# Tuning a nanobody against a Flavobacterium ASCH domain

A tyrosine on a helix of the ASCH domain-containing protein from Flavobacterium offers a binder both an aromatic ring to lean on and a hydroxyl for hydrogen bonds. The starting nanobody meets it with CDR3, its third binding loop.

Target: MLLTFSKQKFEDLIKKNIKQHTIRADKTNRWKAGNSIQFWNGNPRNTRGKMKPYQFGNAIVDRVLPIEIYPNENKIIVENFTYEKENLDYIAVNDGFDNWEEMKTFFTENFTGKLIIWKDCSWL

Starting nanobody: QVQLVESGGGSVQAGGSLRLSCAASGRTGIINVMAWFRQAPGKERENVAVIELGDGRTYYAESVKGRFTISRDNAKNTVYLQMNSLKPEDTAVYYCAAGVNPLGGLAPAFLYRYWGQGTQVTVSS

A model of the two together, with the target as the first chain:
Amino acid sequence: MLLTFSKQKFEDLIKKNIKQHTIRADKTNRWKAGNSIQFWNGNPRNTRGKMKPYQFGNAIVDRVLPIEIYPNENKIIVENFTYEKENLDYIAVNDGFDNWEEMKTFFTENFTGKLIIWKDCSWL
Amino acid sequence: QVQLVESGGGSVQAGGSLRLSCAASGRTGIINVMAWFRQAPGKERENVAVIELGDGRTYYAESVKGRFTISRDNAKNTVYLQMNSLKPEDTAVYYCAAGVNPLGGLAPAFLYRYWGQGTQVTVSS
Repeated sequence: MLLTFSKQKFEDLIKKNIKQHTIRADKTNRWKAGNSIQFWNGNPRNTRGKMKPYQFGNAIVDRVLPIEIYPNENKIIVENFTYEKENLDYIAVNDGFDNWEEMKTFFTENFTGKLIIWKDCSWL
Repeated sequence: QVQLVESGGGSVQAGGSLRLSCAASGRTGIINVMAWFRQAPGKERENVAVIELGDGRTYYAESVKGRFTISRDNAKNTVYLQMNSLKPEDTAVYYCAAGVNPLGGLAPAFLYRYWGQGTQVTVSS
């Protein structure tokens, strides 16, 4: 299964093991533990940009956790746990943001989806 | 891969002490923190103590401050949890965990990649 990232910083942070998960809508529940991951810089199905998409690595899905993000309430729910305050920065950094304030610029409205956590990375 | 093996669990009366050990093996250069979590029946895992493997900085949950001490053997990839003044409320399965935590401090369980199988601690009144 493909994970595409539109920002160079996300590739860099994934390779440094700083970005350790990603958040996706996954409305059809496609993501499951044990699934193969391909990491892509850019979308391989969209070649209109001046930069050619490329695969930069592989991994295995370790866990898929339901997540709800409430940016205006400064609250994230992962499974049955509510996270606030300093825990928001932990989640944000592990998702590749500088902090919760940057993460809110990407999640501007309430969001429901999946937290996809990987293991066994290898780089191309 | 990193493997974690806990030991030192058991039963003790309230006010007593126990020392847990967690030995890490395998590709330990890929982790920067080790931690102790605990899980009581019907509850979620809670982070009780963290040690940073680089500089030895430690962090504790409020419920265990002053009673529990996390430490590390510099010559080995082993961390310890010294548990003093134990209370019945400390009864749980204790898990060793390891991972990468770029912020330091206590963190949610789902952020830790590697886990031991757990060791039971029972504190009777």

That tyrosine is target Tyr90. Numbering runs sequentially along each chain and follows no antibody scheme. All structures and outcomes here are computed predictions, and none has been checked by experiment. Each design builds on the best design so far, and its mutations carry forward only where stated.

## 1. G105L + F110W

In CDR3, Gly105 grazes target Tyr90, while Phe110 sits in a pocket formed by target Leu65, Val78, Tyr83, Ile91 and Leu115. Predicted affinity is lower. No reliable binding pose emerges, perhaps because one or both larger side chains crowd the interface.

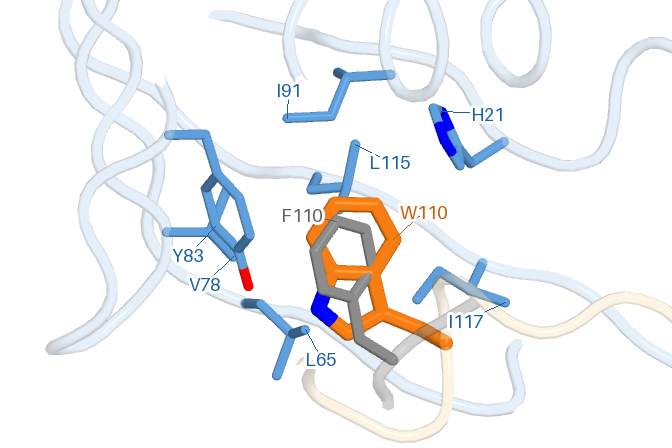
F110W, with the old side chain gray, the new one orange, and target residues including Leu65, Val78 and Tyr83 blue. Each close-up shows one of several predicted models, with close polar atoms joined by dashes; a bond that most other predictions lack is treated as absent in the text.

## 2. G54S + L106I + A107P

The backbone of nanobody Leu106 hydrogen-bonds to target Tyr90, whereas its neighbor Ala107 and Gly54 in CDR2 have no stable partners. Predicted affinity is essentially unchanged, so the starting design stays. The new Ile106 and Pro107 only brush the target, and nanobody Arg113 leaves target Lys119. The contacts do not explain why this costs so little.

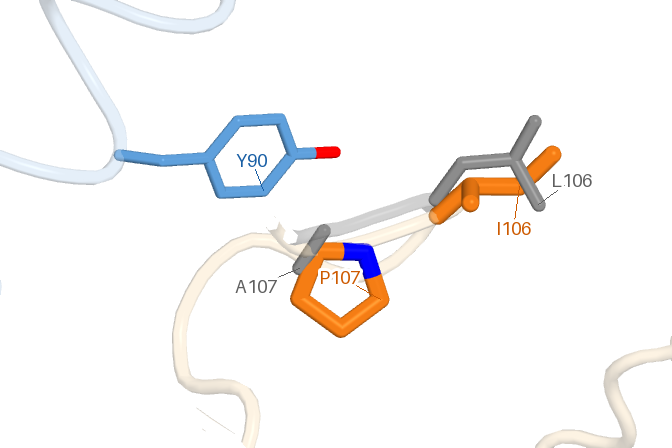
L106I and A107P beside target Tyr90.

## 3. I30H + N101Y + R113K

Ile30 in CDR1 skims target Asn17. In CDR3, Asn101 skims target Tyr90 and Arg113 rests against target Lys119. This design has lower predicted affinity. Its placement is uncertain, so no single mutation can be blamed.

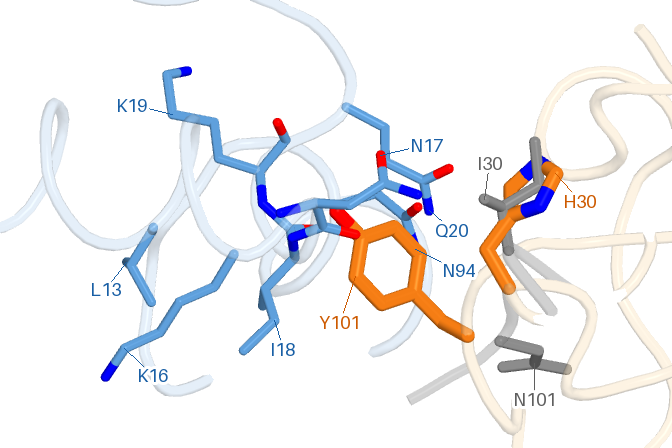
N101Y and I30H, overlaid on the earlier pose, near target Asn17, Ile18 and Gln20.

## 4. P102L + P108I + L111I

Nanobody Pro102 contacts target Ile18 and Val93, Pro108 contacts target Tyr83 and Asn87, and Leu111 contacts target Tyr90 and Asn94. Predicted affinity comes out lower, with no dependable pose. Prolines restrict the backbone, so replacing two may loosen CDR3.

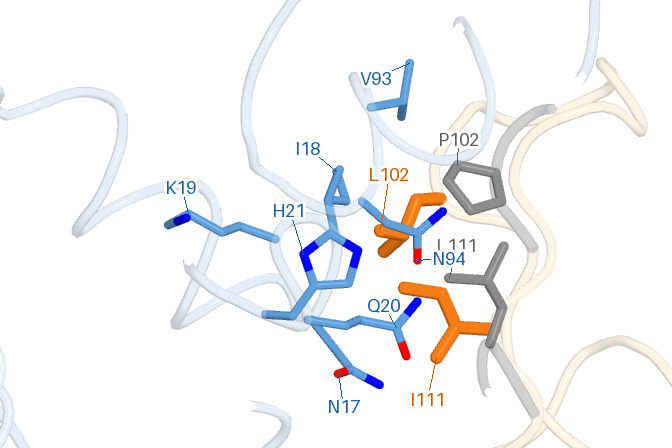
P102L and L111I, overlaid on the earlier pose, near target Ile18, Val93 and Asn94.

## 5. L103K

Leu103 in CDR3 lies against Asp89, Tyr90 and Val93 of the target. With lysine there, predicted affinity is much higher, making this the best design so far. Lys103 retains only the Tyr90 contact. A positive charge may suit the surroundings of acidic Asp89, but no salt bridge appears, and the contacts alone do not explain the gain.

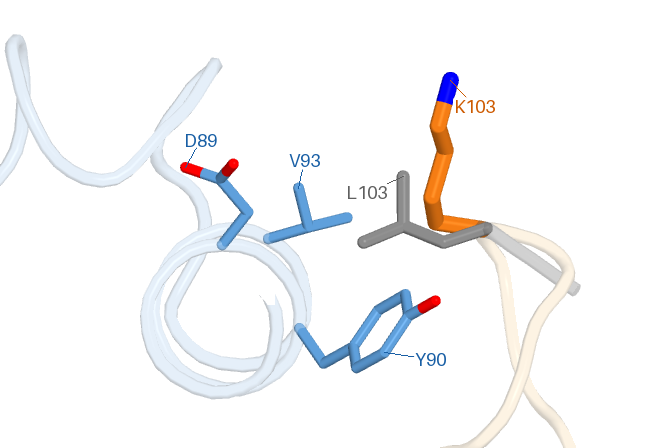
L103K with target Asp89, Tyr90 and Val93.

## 6. G54S + G105F + A107L

Nanobody Gly54 has no stable partner, Gly105 grazes target Tyr90, and Ala107 now rests against that tyrosine. Predicted affinity is much lower. The complex cannot be modelled with confidence, suggesting that this version of the loop cannot accommodate the added bulk.

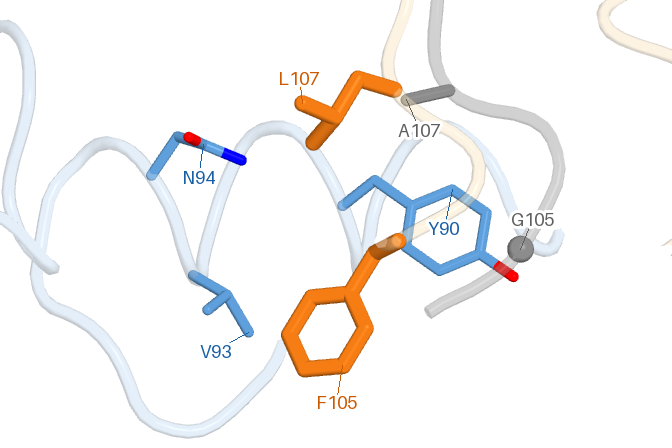
A107L and G105F near target Tyr90, Val93 and Asn94.

## 7. V100T + G105F + A107L

Val100 in CDR3 touches target Asn17 and makes a backbone hydrogen bond to target Gln20, while nanobody Gly105 and Ala107 adjoin target Tyr90. The result is much lower predicted affinity and no trustworthy pose. The bulky pair shared with design 6 is a plausible cause.

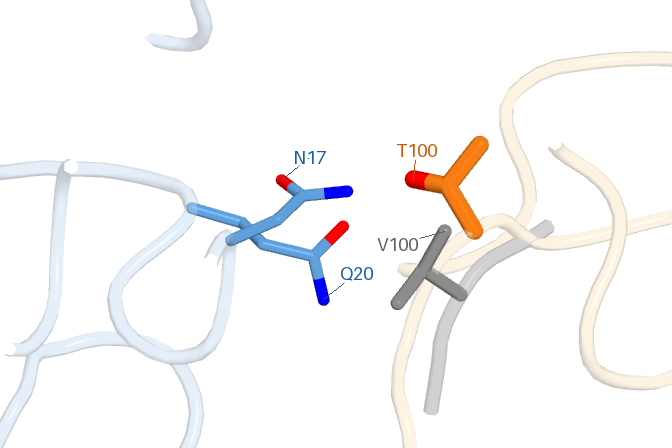
V100T, overlaid on the earlier pose, with target Asn17 and Gln20.

## 8. V100T + L106A

Nanobody Val100 meets the target loop at Asn17 and Gln20, and the backbone of nanobody Leu106 bonds to target Tyr90. Predicted affinity is much higher, and both mutations are kept.

Thr100 hydrogen-bonds to target Asn17 and Gln20, Ala106 leans on target Tyr90, and nanobody Asn101 gains a bond to the backbone of target Ile18. Nanobody Lys103 and Gly104 let go of Tyr90. Threonine resembles valine in shape but carries a hydroxyl, which probably suits this polar loop, although the two mutations' effects cannot be separated.

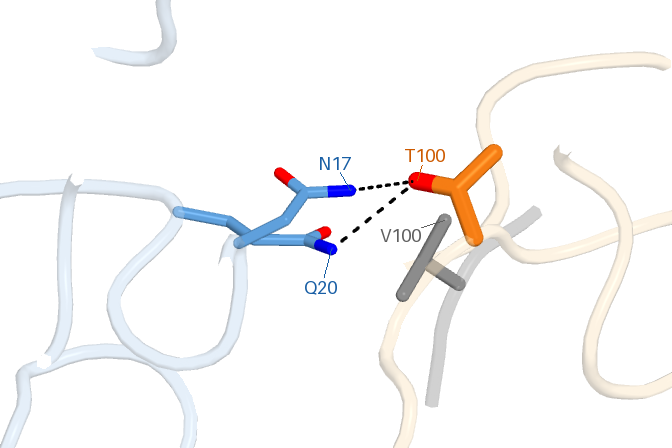
V100T with target Asn17 and Gln20.

## 9. A107L

Nanobody Ala107 now makes only glancing contact with target Tyr90. Leucine leaves predicted affinity much lower. It reaches Tyr90, but nanobody Ala106 loses that contact and Asn101 loses its hold on target Ile18. One local gain seems to disturb the rest of the loop.

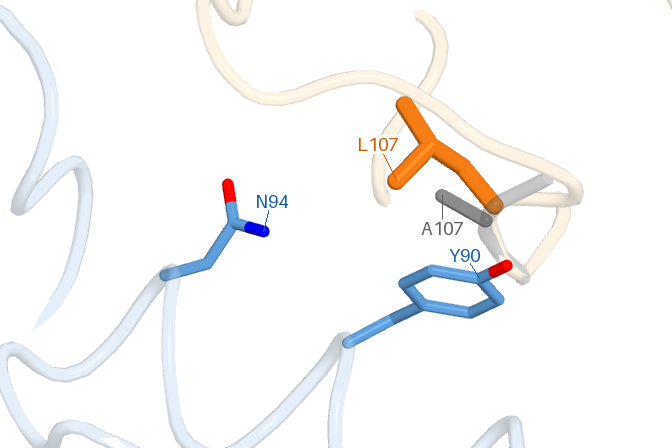
A107L beside target Tyr90 and Asn94.

## 10. Y112N + R113S

Late in CDR3, Tyr112 brushes target Arg63, and Arg113 forms a salt bridge with target Asp62 while lying against the target's like-charged Lys119. Predicted affinity is much lower, and the pose is unresolved. Losing the salt bridge, the aromatic ring or both may be responsible.

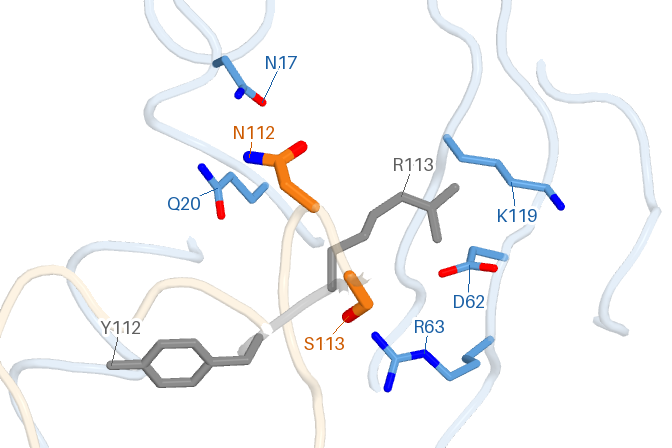
R113S and Y112N near target Asp62, Arg63 and Lys119.

## 11. F110Y

Nanobody Phe110 occupies its hydrophobic pocket, with a backbone hydrogen bond to target Arg63. Adding a hydroxyl gives much lower predicted affinity. Tyr110 bonds to target His21 but loses target Tyr83, and nanobody Lys103 loses target Val93. The new bond probably fails to repay the cost of burying a polar group.

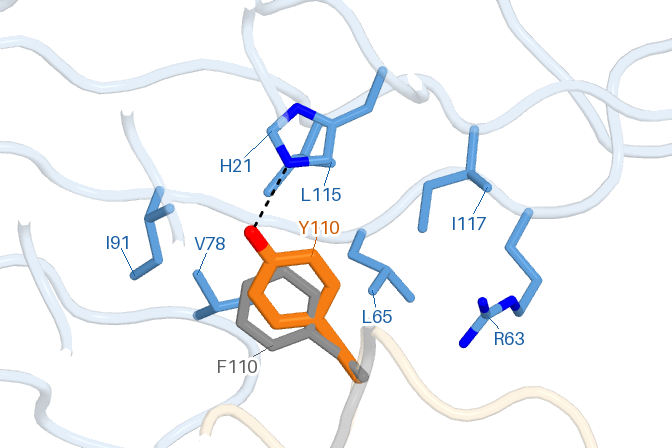
F110Y among target His21, Leu65, Val78 and Ile91.

## 12. T100S + P102D

Nanobody Thr100 bonds to target Asn17 and Gln20, and Pro102 nestles against target Asn17 and Ile18. Predicted affinity is much lower, with no convincing pose. Serine keeps a hydroxyl, so swapping a rigid ring for a charge beside Ile18 may be the larger disruption.

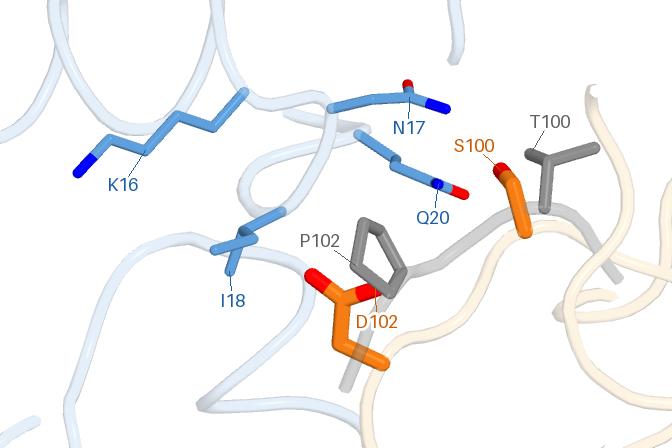
P102D and T100S, overlaid on the earlier pose, near target Asn17, Ile18 and Gln20.

## 13. P102Y + K103M + G104A

In CDR3, Pro102 touches target Asn17 and Ile18, Lys103 touches target Ile18 and Val93, and Gly104 has no lasting contact. Together the mutations make predicted affinity much lower. All three new residues meet target Tyr90, Tyr102 only faintly, and nanobody Thr100 loses its backbone bond to target Asn17. This stretch seems to be drawn away from the target loop.

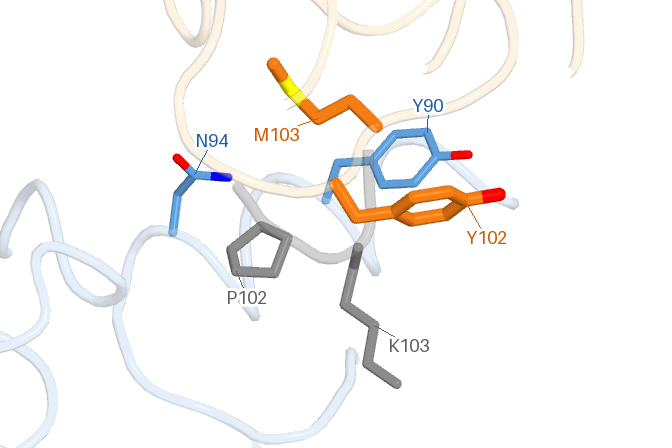
P102Y and K103M near target Tyr90 and Asn94, with the old nanobody overlaid on the new pose.

## 14. G54S + G105F + A107L

Nanobody Gly54 still lacks a stable partner, while Gly105 and Ala107 lightly touch target Tyr90. Predicted affinity is higher, and this becomes the best design so far. Nanobody Phe105, Leu107 and Pro108 now gather around Tyr90 as Ala106 withdraws, and Ser54 makes no lasting contact.

The same mutations were unfavorable in design 6, so V100T + L106A presumably reshapes the loop to admit them. Since A107L alone was also unfavorable, it appears to need a partner, more plausibly Phe105 than Ser54.

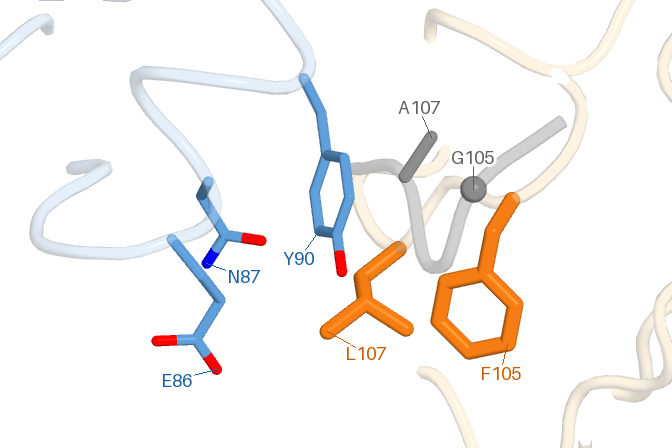
A107L and G105F with target Glu86, Asn87 and Tyr90.

## 15. L111F

Nanobody Leu111 rests on the target helix at Tyr90 and Asn94. With phenylalanine, predicted affinity is much lower and no clear pose forms. The rigid ring may not fit the space that leucine fills.

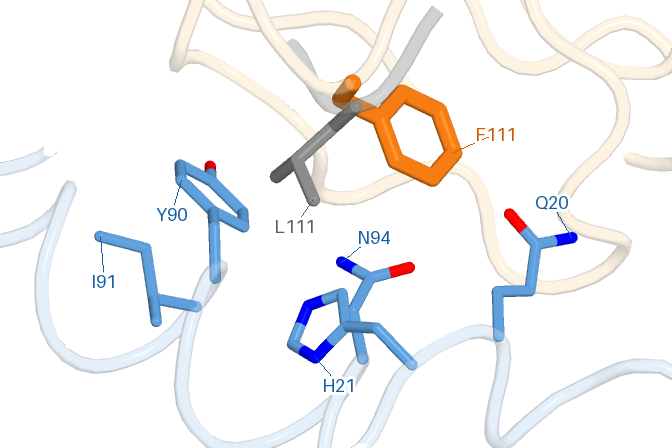
L111F near target Tyr90, Ile91 and Asn94.

## 16. L111D

The same leucine, against target Tyr90 and Asn94, becomes a small acid. Predicted affinity is again much lower, and placement is unreliable. Aspartate likely sacrifices hydrophobic contact while partly burying a charge.

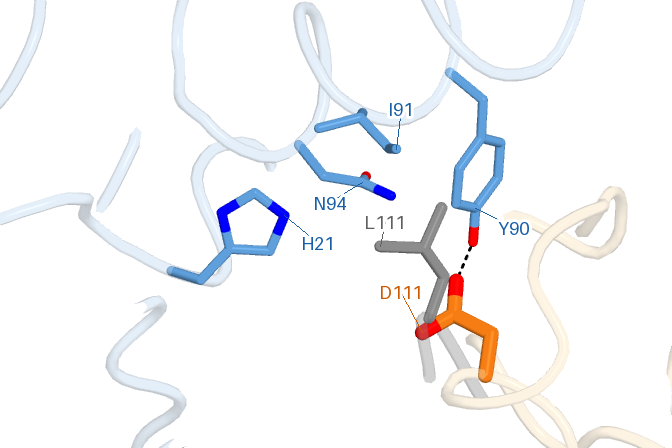
L111D near target His21, Tyr90 and Asn94.

## 17. P108D

Nanobody Pro108 fits against target Tyr83, Asn87 and Tyr90. Aspartate yields much lower predicted affinity, without a settled pose. A flexible, charged residue is probably a poor substitute for a nonpolar ring beside two tyrosines.

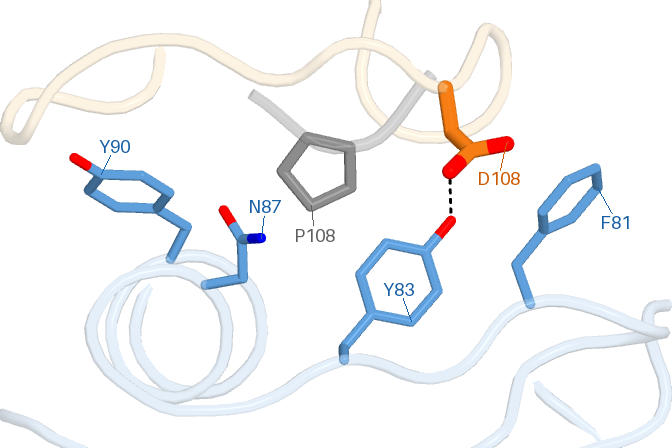
P108D with target Tyr83, Asn87 and Tyr90.

## 18. P108K + F110W + L111V

Nanobody Pro108 and Leu111 both contact target Tyr90, and Phe110 fills the adjoining pocket. Predicted affinity is much lower. No credible pose is available to show why, though all three positions have proved sensitive individually.

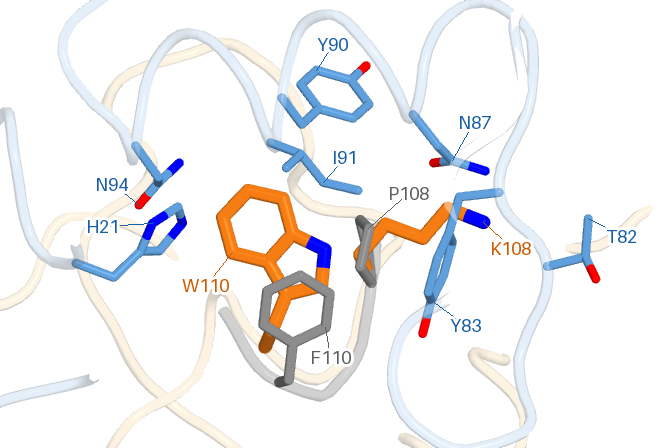
F110W and P108K, overlaid on the earlier pose, near target Tyr83, Asn87 and Ile91.

## What the target wants

The best design overall is design 14, which carries G54S + V100T + L103K + G105F + L106A + A107L. Its interface is confidently modelled, and its predicted affinity is much higher than the starting nanobody's.

Final nanobody: QVQLVESGGGSVQAGGSLRLSCAASGRTGIINVMAWFRQAPGKERENVAVIELSDGRTYYAESVKGRFTISRDNAKNTVYLQMNSLKPEDTAVYYCAAGTNPKGFALPAFLYRYWGQGTQVTVSS

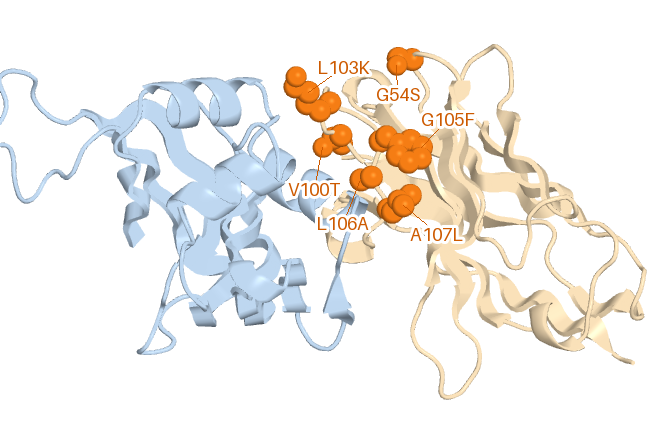
The final complex, with the target pale blue, the nanobody pale orange and the mutated side chains as orange spheres.

The predictions favor a CDR3 that serves three patches. For the target's hydrophobic pocket, they favor phenylalanine at nanobody position 110. For the target loop from Asn17 to Gln20, they favor hydrogen bonds from nanobody Thr100 and Asn101, followed by compact Pro102 and lysine at 103. Around target Tyr90, they favor nonpolar nanobody residues: Pro108 and Leu111, joined by Phe105 and Leu107 once Thr100 and the small Ala106 are in place.

They argue against enlarging nanobody Phe110 or Leu111, placing acids at 108 or 111, and replacing Tyr112 and Arg113 together with small polar residues. Bulk near target Tyr90 is best judged in context, since identical mutations can raise or lower predicted affinity depending on the rest of the loop.